The target is a CinA C-terminal domain-containing protein from Gammaproteobacteria.

Target sequence: MRAKTFELCERLGKSLLSMGSTITTAESCTGGGLASSITAIPGSSAWFELGFITYSNSSKKKILGIESALIDSHGAVSIEVVEAMASKSLAIANADYAIAISGIAGPSGGTIDKPVGTVCVAWAFHSNISSQTLNFQAIEISEITGS

Starting binder sequence: HPSRRRRRRRRRLRRLIRRLEAAIIAGLQILLGREDDDEDEEEEFEEEMEELLEELLEEVEDDEEAAEEVRRAYRRLMNAARVIKILADIIRAL

Modelled complex:
């Protein structure tokens, strides 16, 4: 794990611990890399109980309860689906914060509108949900997915 | 009408808290749209939200309970914004 990532995860843990708060994750393209980074910090069981790896569309439906119509309408890599992933994981885990990630790692699967390297991120806290679309080069996506 | 005053006070407080939430979320989204971890931009965000807090506290300065609720919401929301910024930085570093 990179020193920068370790430092950031330490800062995350300190903040969550000081507030008595917990976080959960819902990962697709990252394959558990975010949860692995969070749990690398000693004492992380105090702020991280569980994370979800819903790699397939069927697991997003089955485990997180995301409606088929939402995935069919917008695609798994979309603001709409990743916001639903964050919201559903927050509720199921009974956490204070949630972060969800879905993306196109490639080498195929991209479109003109969603090229390889497209990553959607959403976070949820309390009743608020925020999201962002990020565009990564193929090299950056390989590092995110651990390939 | 005590119950009517209580209900009106709650509606006003919820409105103020929703304004605070919207402003913090909007400012956070702008901050997250920047590509870097510029400490000056984070400082400007926090300063702007502090100015908003003072403005909202003036609206409830005659209601100490409401003022405490606004301050509590501010602390909770700003803590959330800081956590989310760290998470966004983790994603970029990942």
């Amino acid at each position: 794990m990179r020193a920068k990532t370790f430092e950031l995860c330490e800062r995350l843990g300190k903040s969550l611990l000081s507030m008595g708060s917990t976080i959960t994750t819902a990962e697709s393209c990252t394959g558990g890399g975010l949860a692995s980074s969070i749990t690398a910090i000693p004492g992380s069981s105090a702020w991280f109980e569980l994370g979800f790896i819903t790699y397939s569309n069927s697991s997003k439906k089955k485990i997180l309860g995301i409606e088929s119509a939402l995935i069919d309408s917008h695609g798994a890599v979309s603001i709409e689906v990743v916001e639903a992933m964050a919201s559903k994981s927050l509720a199921i885990a009974n956490a204070d914060y949630a972060i969800a990630i879905s993306g196109i790692a490639g080498p195929s699967g991209g479109t003109i509108d969603k090229p390889v390297g497209t990553v959607c991120v959403a976070w949820a806290f309390h009743s608020n949900i925020s999201s962002q679309t990020l565009n990564f080069q193929a090299i950056e996506i390989s590092e995110i997915t651990g390939s | 009408h005590p119950s009517r005053r209580r209900r009106r006070r709650r509606r006003r407080l919820r409105r103020l808290i929703r304004r605070l939430e919207a402003a913090i979320i909007a400012g956070l989204q702008i901050l997250l749209g920047r590509e870097d971890d510029d400490e000056d931009e984070e400082e400007e965000f926090e300063e702007e939200m502090e100015e908003l807090l003072e403005e909202l506290l003036e609206e409830v300065e005659d209601d100490e309970e409401a003022a405490e609720e606004v301050r509590r919401a501010y602390r909770r929301l700003m803590n959330a914004a800081r956590v989310i910024k760290i998470l966004a930085d983790i994603i970029r570093a990942l």

All structures and binding outcomes here are computed predictions, not measurements.

Can I order the binder with A80V and L94I without worrying about losing binding? Yes, predicted binding holds about steady. Val80, in the binder's helix 3, rests on target Tyr97 and Phe125 as alanine did, and Ile94, at its C-terminus, keeps leucine's contact with target Leu34. Both mutations preserve hydrophobic character and the same partners. The starting design remains the baseline.

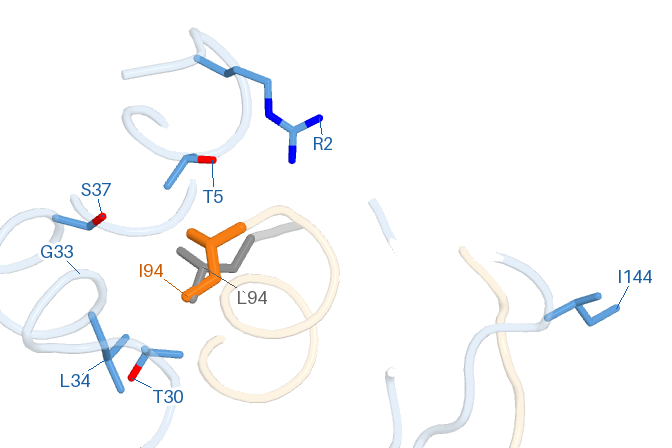
L94I near target Gly33 and Leu34, with the old side chain gray, the new one orange and target residues blue. Throughout, dashed lines are the polar contacts of just the one model drawn; only those that persist from model to model count as bonds in the text.

Do I86R and L94H raise, lower or preserve binding? They are predicted to lower it sharply. Binder Ile86 lay against target Arg11 and Leu12, and binder Leu94 against target Leu34. The mutant has no reliable placement, so its contacts cannot be read. Arginine beside Arg11 could be repelled, and histidine may be too polar for Leu34. Neither is kept.

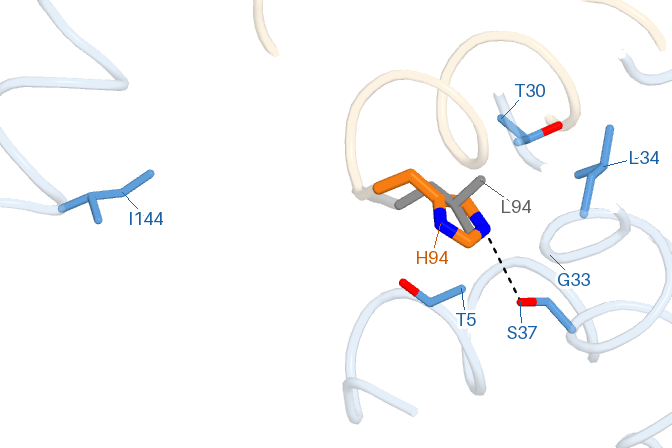
L94H with target Thr30, Gly33 and Leu34.

What do G33A and I84F mean for target engagement? Probably stronger engagement. Binder position 33, in helix 1, only grazes target Gln132 either way. In helix 3, Phe84 retains isoleucine's contacts with target Trp123 and Phe125 and adds Tyr97, suggesting that a flat ring suits this aromatic patch. Binder Gln29 also gains hydrogen bonds to target Ser131 and Gln132. The mutations share the credit, and both enter the baseline.

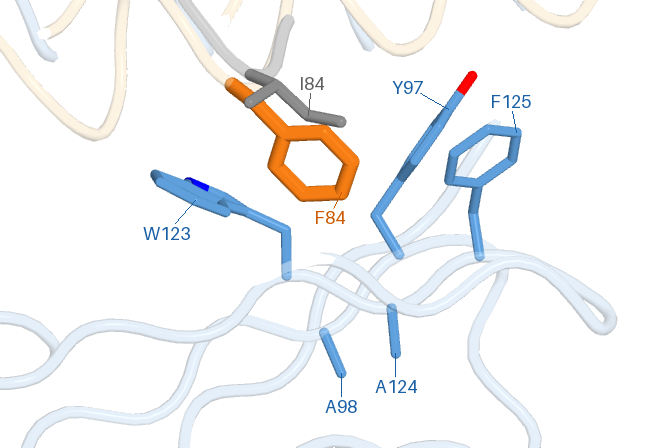
I84F with target Tyr97, Trp123 and Phe125.

If the baseline acquired F84M and I90L, which way would binding move? Far downward, most likely. Binder Met84 loses target Tyr97. Binder Ile90 nestles among target Leu8, Cys9, Leu12 and Leu34, whereas leucine trades Leu12 for Thr5. Both replacements are hydrophobic, so shape may matter as well as greasiness. The baseline stands.

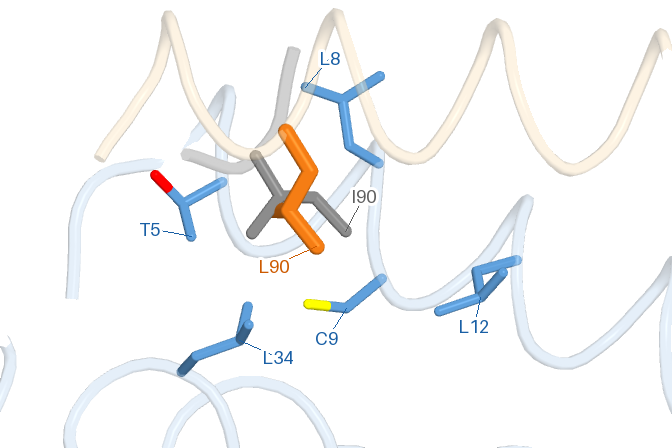
I90L with target Thr5, Leu8, Cys9, Leu12 and Leu34.

Can I order R76E and V83P without risking binding? No, binding likely drops steeply. Binder Arg76 hydrogen-bonded to target His126, and binder Val83 touched target Leu16, Met19 and Tyr97. No dependable complex emerges for the mutant. Proline lacks the backbone hydrogen a helix needs and may distort helix 3, though the charge reversal could also contribute. Both are discarded.

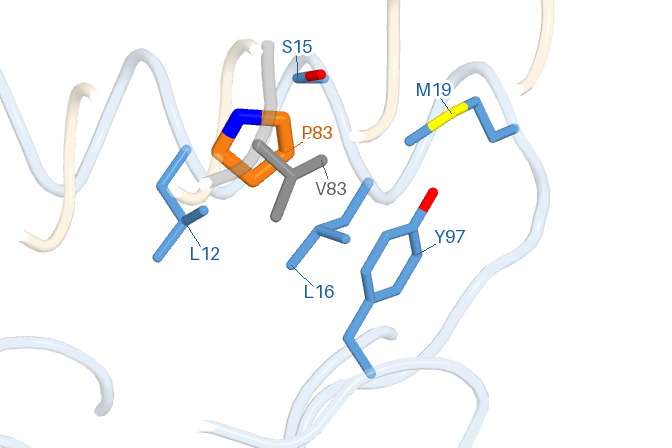
V83P with target Leu16, Met19 and Tyr97.

Do A33M and I90S strengthen, weaken or preserve binding? The prediction is much weaker binding. Binder Met33, like alanine, merely brushes target Gln132. Binder Ser90 keeps only target Leu8, giving up Cys9, Leu12 and Leu34. A small polar side chain probably leaves this hydrophobic hollow underfilled. Neither mutation carries forward.

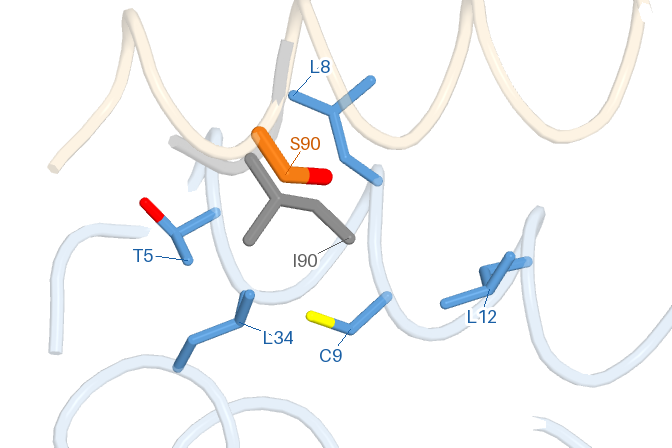
I90S with target Leu8, Cys9, Leu12 and Leu34.

What follows for target engagement from E21Q and I90L? Probably weaker engagement. In the binder's helix 1, Glu21 hardly reached target Asn128, and glutamine finds no lasting partner. Binder Leu90 again exchanges target Leu12 for Thr5, while binder Gln29 loses its hydrogen bonds. A second setback with leucine hints that isoleucine fits better, although neither trial isolates it. The baseline is unchanged.

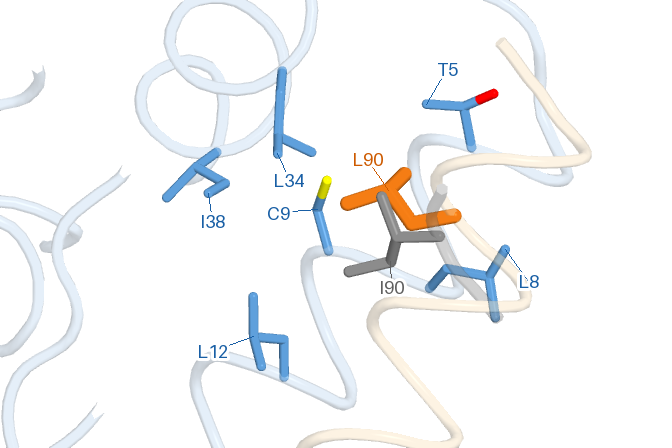
I90L with target Thr5, Leu8, Leu12 and Leu34.

Suppose the baseline takes on D37P and L94K: where does binding go? Downward, most likely. Binder loop residue Asp37 skimmed target Arg11, and proline makes no stable contact. Binder Lys94 stays on target Gly33 and hydrogen-bonds to Ser37, but leaves Leu34. The binder shifts and its Gln29 loses its hydrogen bonds, so the new polar contact seems poor compensation. Both are dropped.

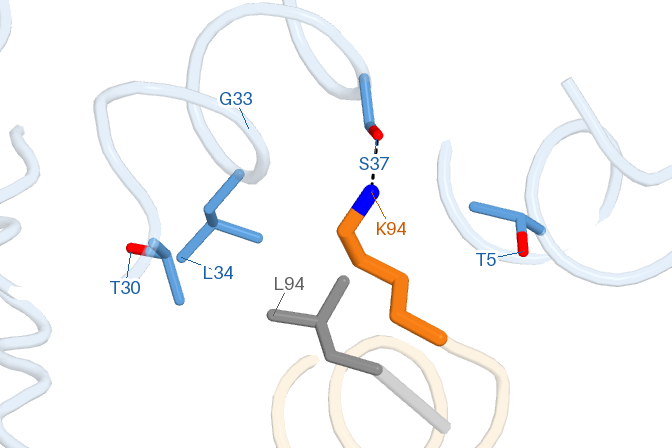
L94K with target Gly33, Leu34 and Ser37.

Can I order F84H and A93V and expect to keep binding? No, binding likely falls. Binder His84 holds target Trp123 but loses Tyr97 and Phe125, perhaps because its ring is smaller and more polar. Binder Val93, at the end of helix 3, keeps alanine's backbone hydrogen bond to target Arg2 and adds contact with Thr5. The baseline stays.

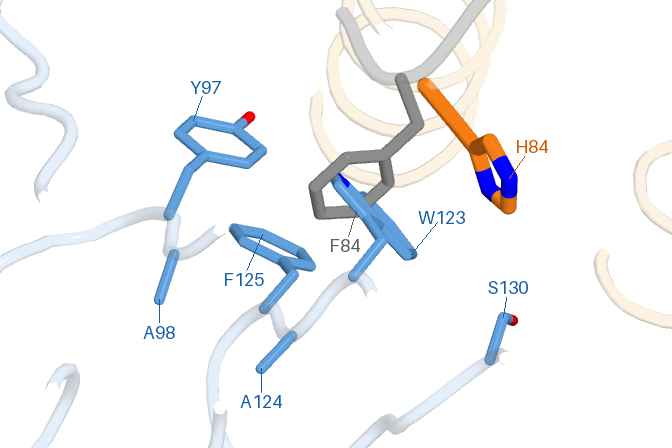
F84H with target Tyr97, Trp123 and Phe125.

Do F84Y and R92Y raise, lower or preserve binding? They lower predicted binding greatly. Binder Tyr84 still touches target Tyr97 and Trp123, but gives up packing on Phe125 and hydrogen-bonds to the backbone there and at Ala124. Binder Tyr92 adds target Leu134 to arginine's contact with Phe136. The contacts do not readily explain so large a fall, though binder Gln29 again loses hydrogen bonds. Neither is retained.

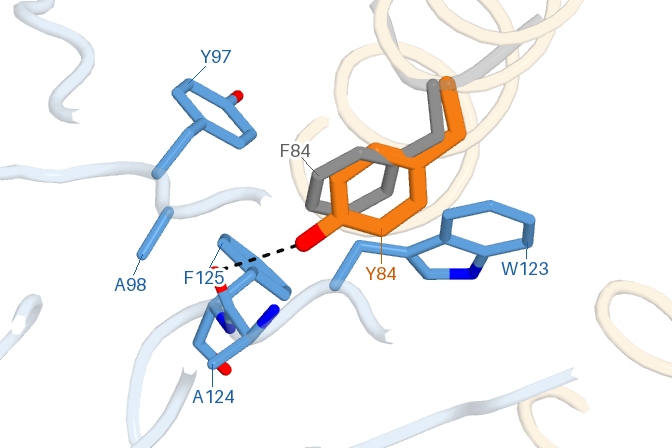
F84Y with target Tyr97, Trp123, Ala124 and Phe125.

How do E21R and I90E affect target engagement? Probably far weaker engagement. Binder Arg21 gains a hydrogen bond to target Asn128. Binder Glu90 reaches target Thr5 and Ser37 and keeps Leu34, but abandons Leu8, Cys9 and Leu12. Placing a charge in this nonpolar site plausibly costs more than the new hydrogen bonds return. The baseline holds.

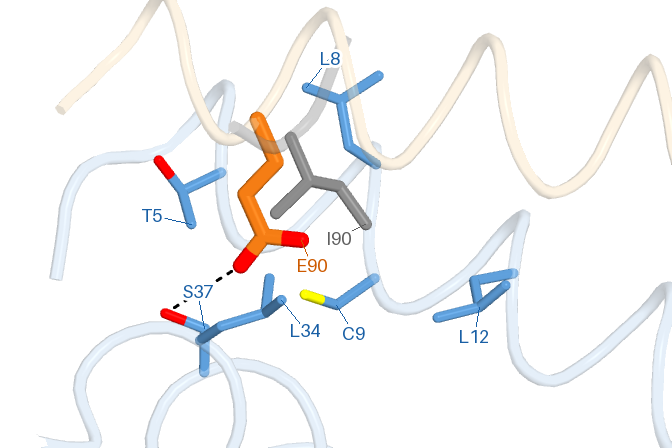
I90E with target Leu8, Cys9, Leu12 and Ser37.

If the baseline gained I86L and L94M, which way would binding move? Upward, most likely. Binder Leu86 keeps isoleucine's partners, target Arg11 and Leu12. Binder Met94 retains target Gly33 and Leu34 and extends to Thr30. Methionine's flexible, nonpolar chain may fit this site well, and leucine generally favors a helix more than isoleucine does. Their effects cannot be separated, and both join the baseline.

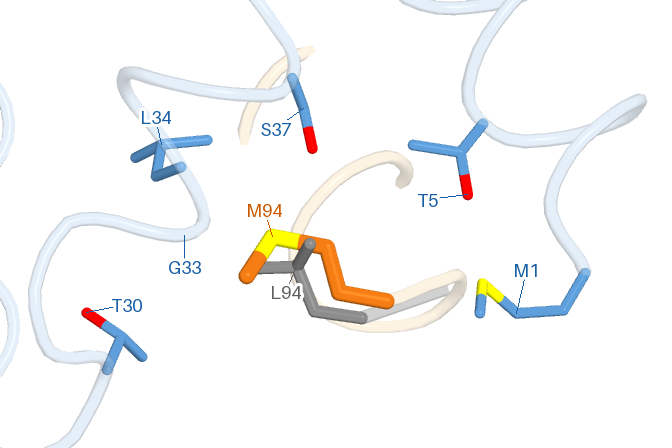
L94M with target Thr30, Gly33 and Leu34.

Can I order I91W and A93T without sacrificing binding? Yes, binding should stay about level. In helix 3, binder Trp91 keeps target Ile101 but trades Ile99 and Val121 for Val119, Leu134, Phe136 and Ile144. Binder Thr93 adds a side-chain hydrogen bond to target Thr5. The site appears to accommodate a bulky ring, but with no clear gain the baseline remains.

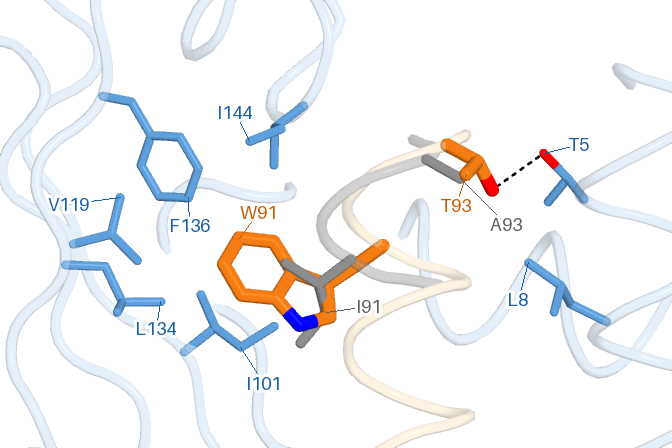
I91W and A93T with target Thr5, Ile101, Leu134 and Phe136.

Do N79W and F84V increase, decrease or preserve binding? A large decrease is predicted. In helix 3, binder Trp79 adds target Ser15 to asparagine's contact with Met19. Binder Val84 touches target Trp123 and Phe125 but misses Tyr97. Only phenylalanine has packed against that whole patch, so its loss is a plausible cause. Both mutations are set aside.

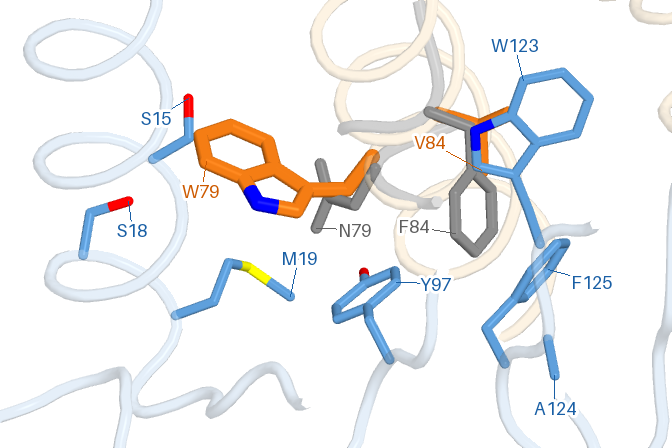
F84V and N79W with target Ser15, Met19, Tyr97, Trp123 and Phe125.

What is the consequence of V83E and L86I for target engagement? Probably weaker engagement. Binder Glu83 keeps target Leu16 and Tyr97, adds Met19 and hydrogen-bonds to Ser15, but brings a charge into largely nonpolar surroundings. Restoring binder Ile86 keeps target Leu12 and loses Arg11. Either could be responsible, and the baseline is kept.

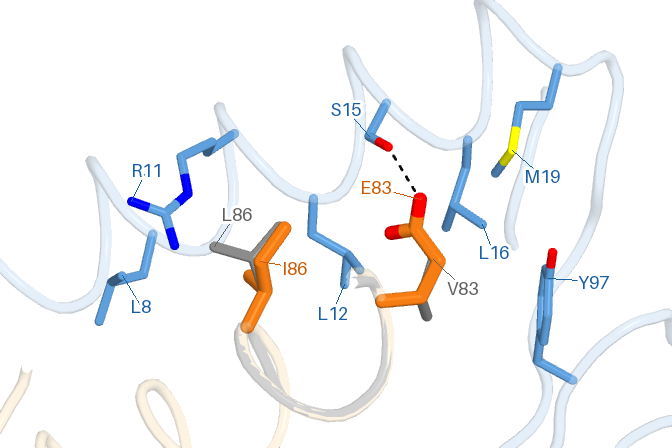
V83E and L86I with target Arg11, Leu12, Ser15, Leu16 and Tyr97.

Were the baseline to acquire A88V and A93S, where would binding head? Upward, most likely. Binder Ala88, in helix 3, had no consistent partner, while valine lightly touches target Ile99, Val121 and Leu134. Binder Ser93 keeps the backbone hydrogen bond to target Thr5 and adds packing and a side-chain hydrogen bond there. Thr93 made a similar bond in a trial with no net gain, so that bond alone may not explain the improvement. Both mutations are adopted.

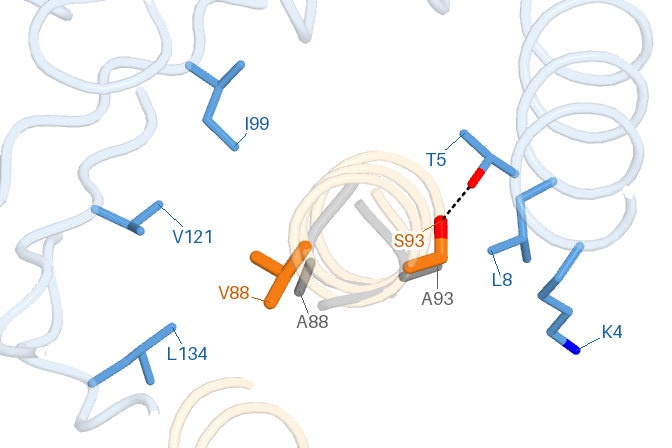
A93S and A88V with target Thr5, Ile99, Val121 and Leu134.

This design is the best overall. It carries G33A, I84F, I86L, A88V, A93S and L94M, has a confidently modelled interface, and is predicted to bind far better than the start.

Final binder sequence: HPSRRRRRRRRRLRRLIRRLEAAIIAGLQILLAREDDDEDEEEEFEEEMEELLEELLEEVEDDEEAAEEVRRAYRRLMNAARVFKLLVDIIRSM

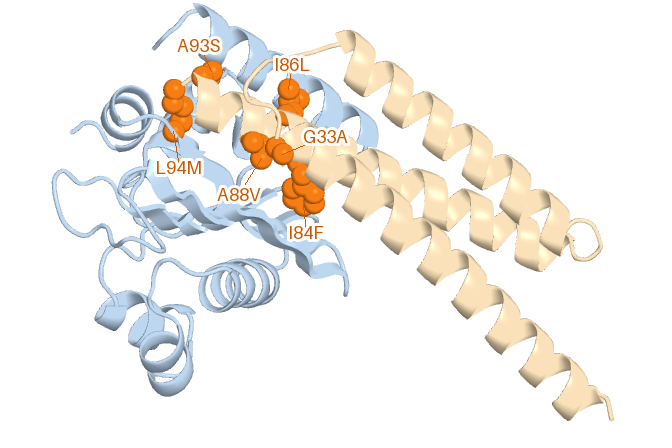
The final complex, with the target pale blue, the binder pale orange and side chains that differ from the start as orange spheres.

The predictions favor a binder that presents a largely hydrophobic face of helix 3, though every trial paired two mutations, so individual preferences are inferences. Binder position 84 appears to need phenylalanine, spanning target Tyr97, Trp123 and Phe125. Position 90 favors isoleucine against target Leu8, Cys9, Leu12 and Leu34. Binder Val83, Leu86, Leu87, Val88 and Ile91 fill out the nonpolar face, with room for more bulk at 91.

At the binder's end, the predictions favor serine at 93 beside target Thr5 and methionine at 94 on target Gly33 and Leu34. From helix 1, binder Leu28 and Leu32 cover target Trp123, while binder Gln29 hydrogen-bonds to target Ser131 and Gln132. The features to avoid are proline within helix 3, charged or polar side chains at binder positions 83, 84, 86, 90 and 94, and hydrogen bonds gained at the expense of hydrophobic packing.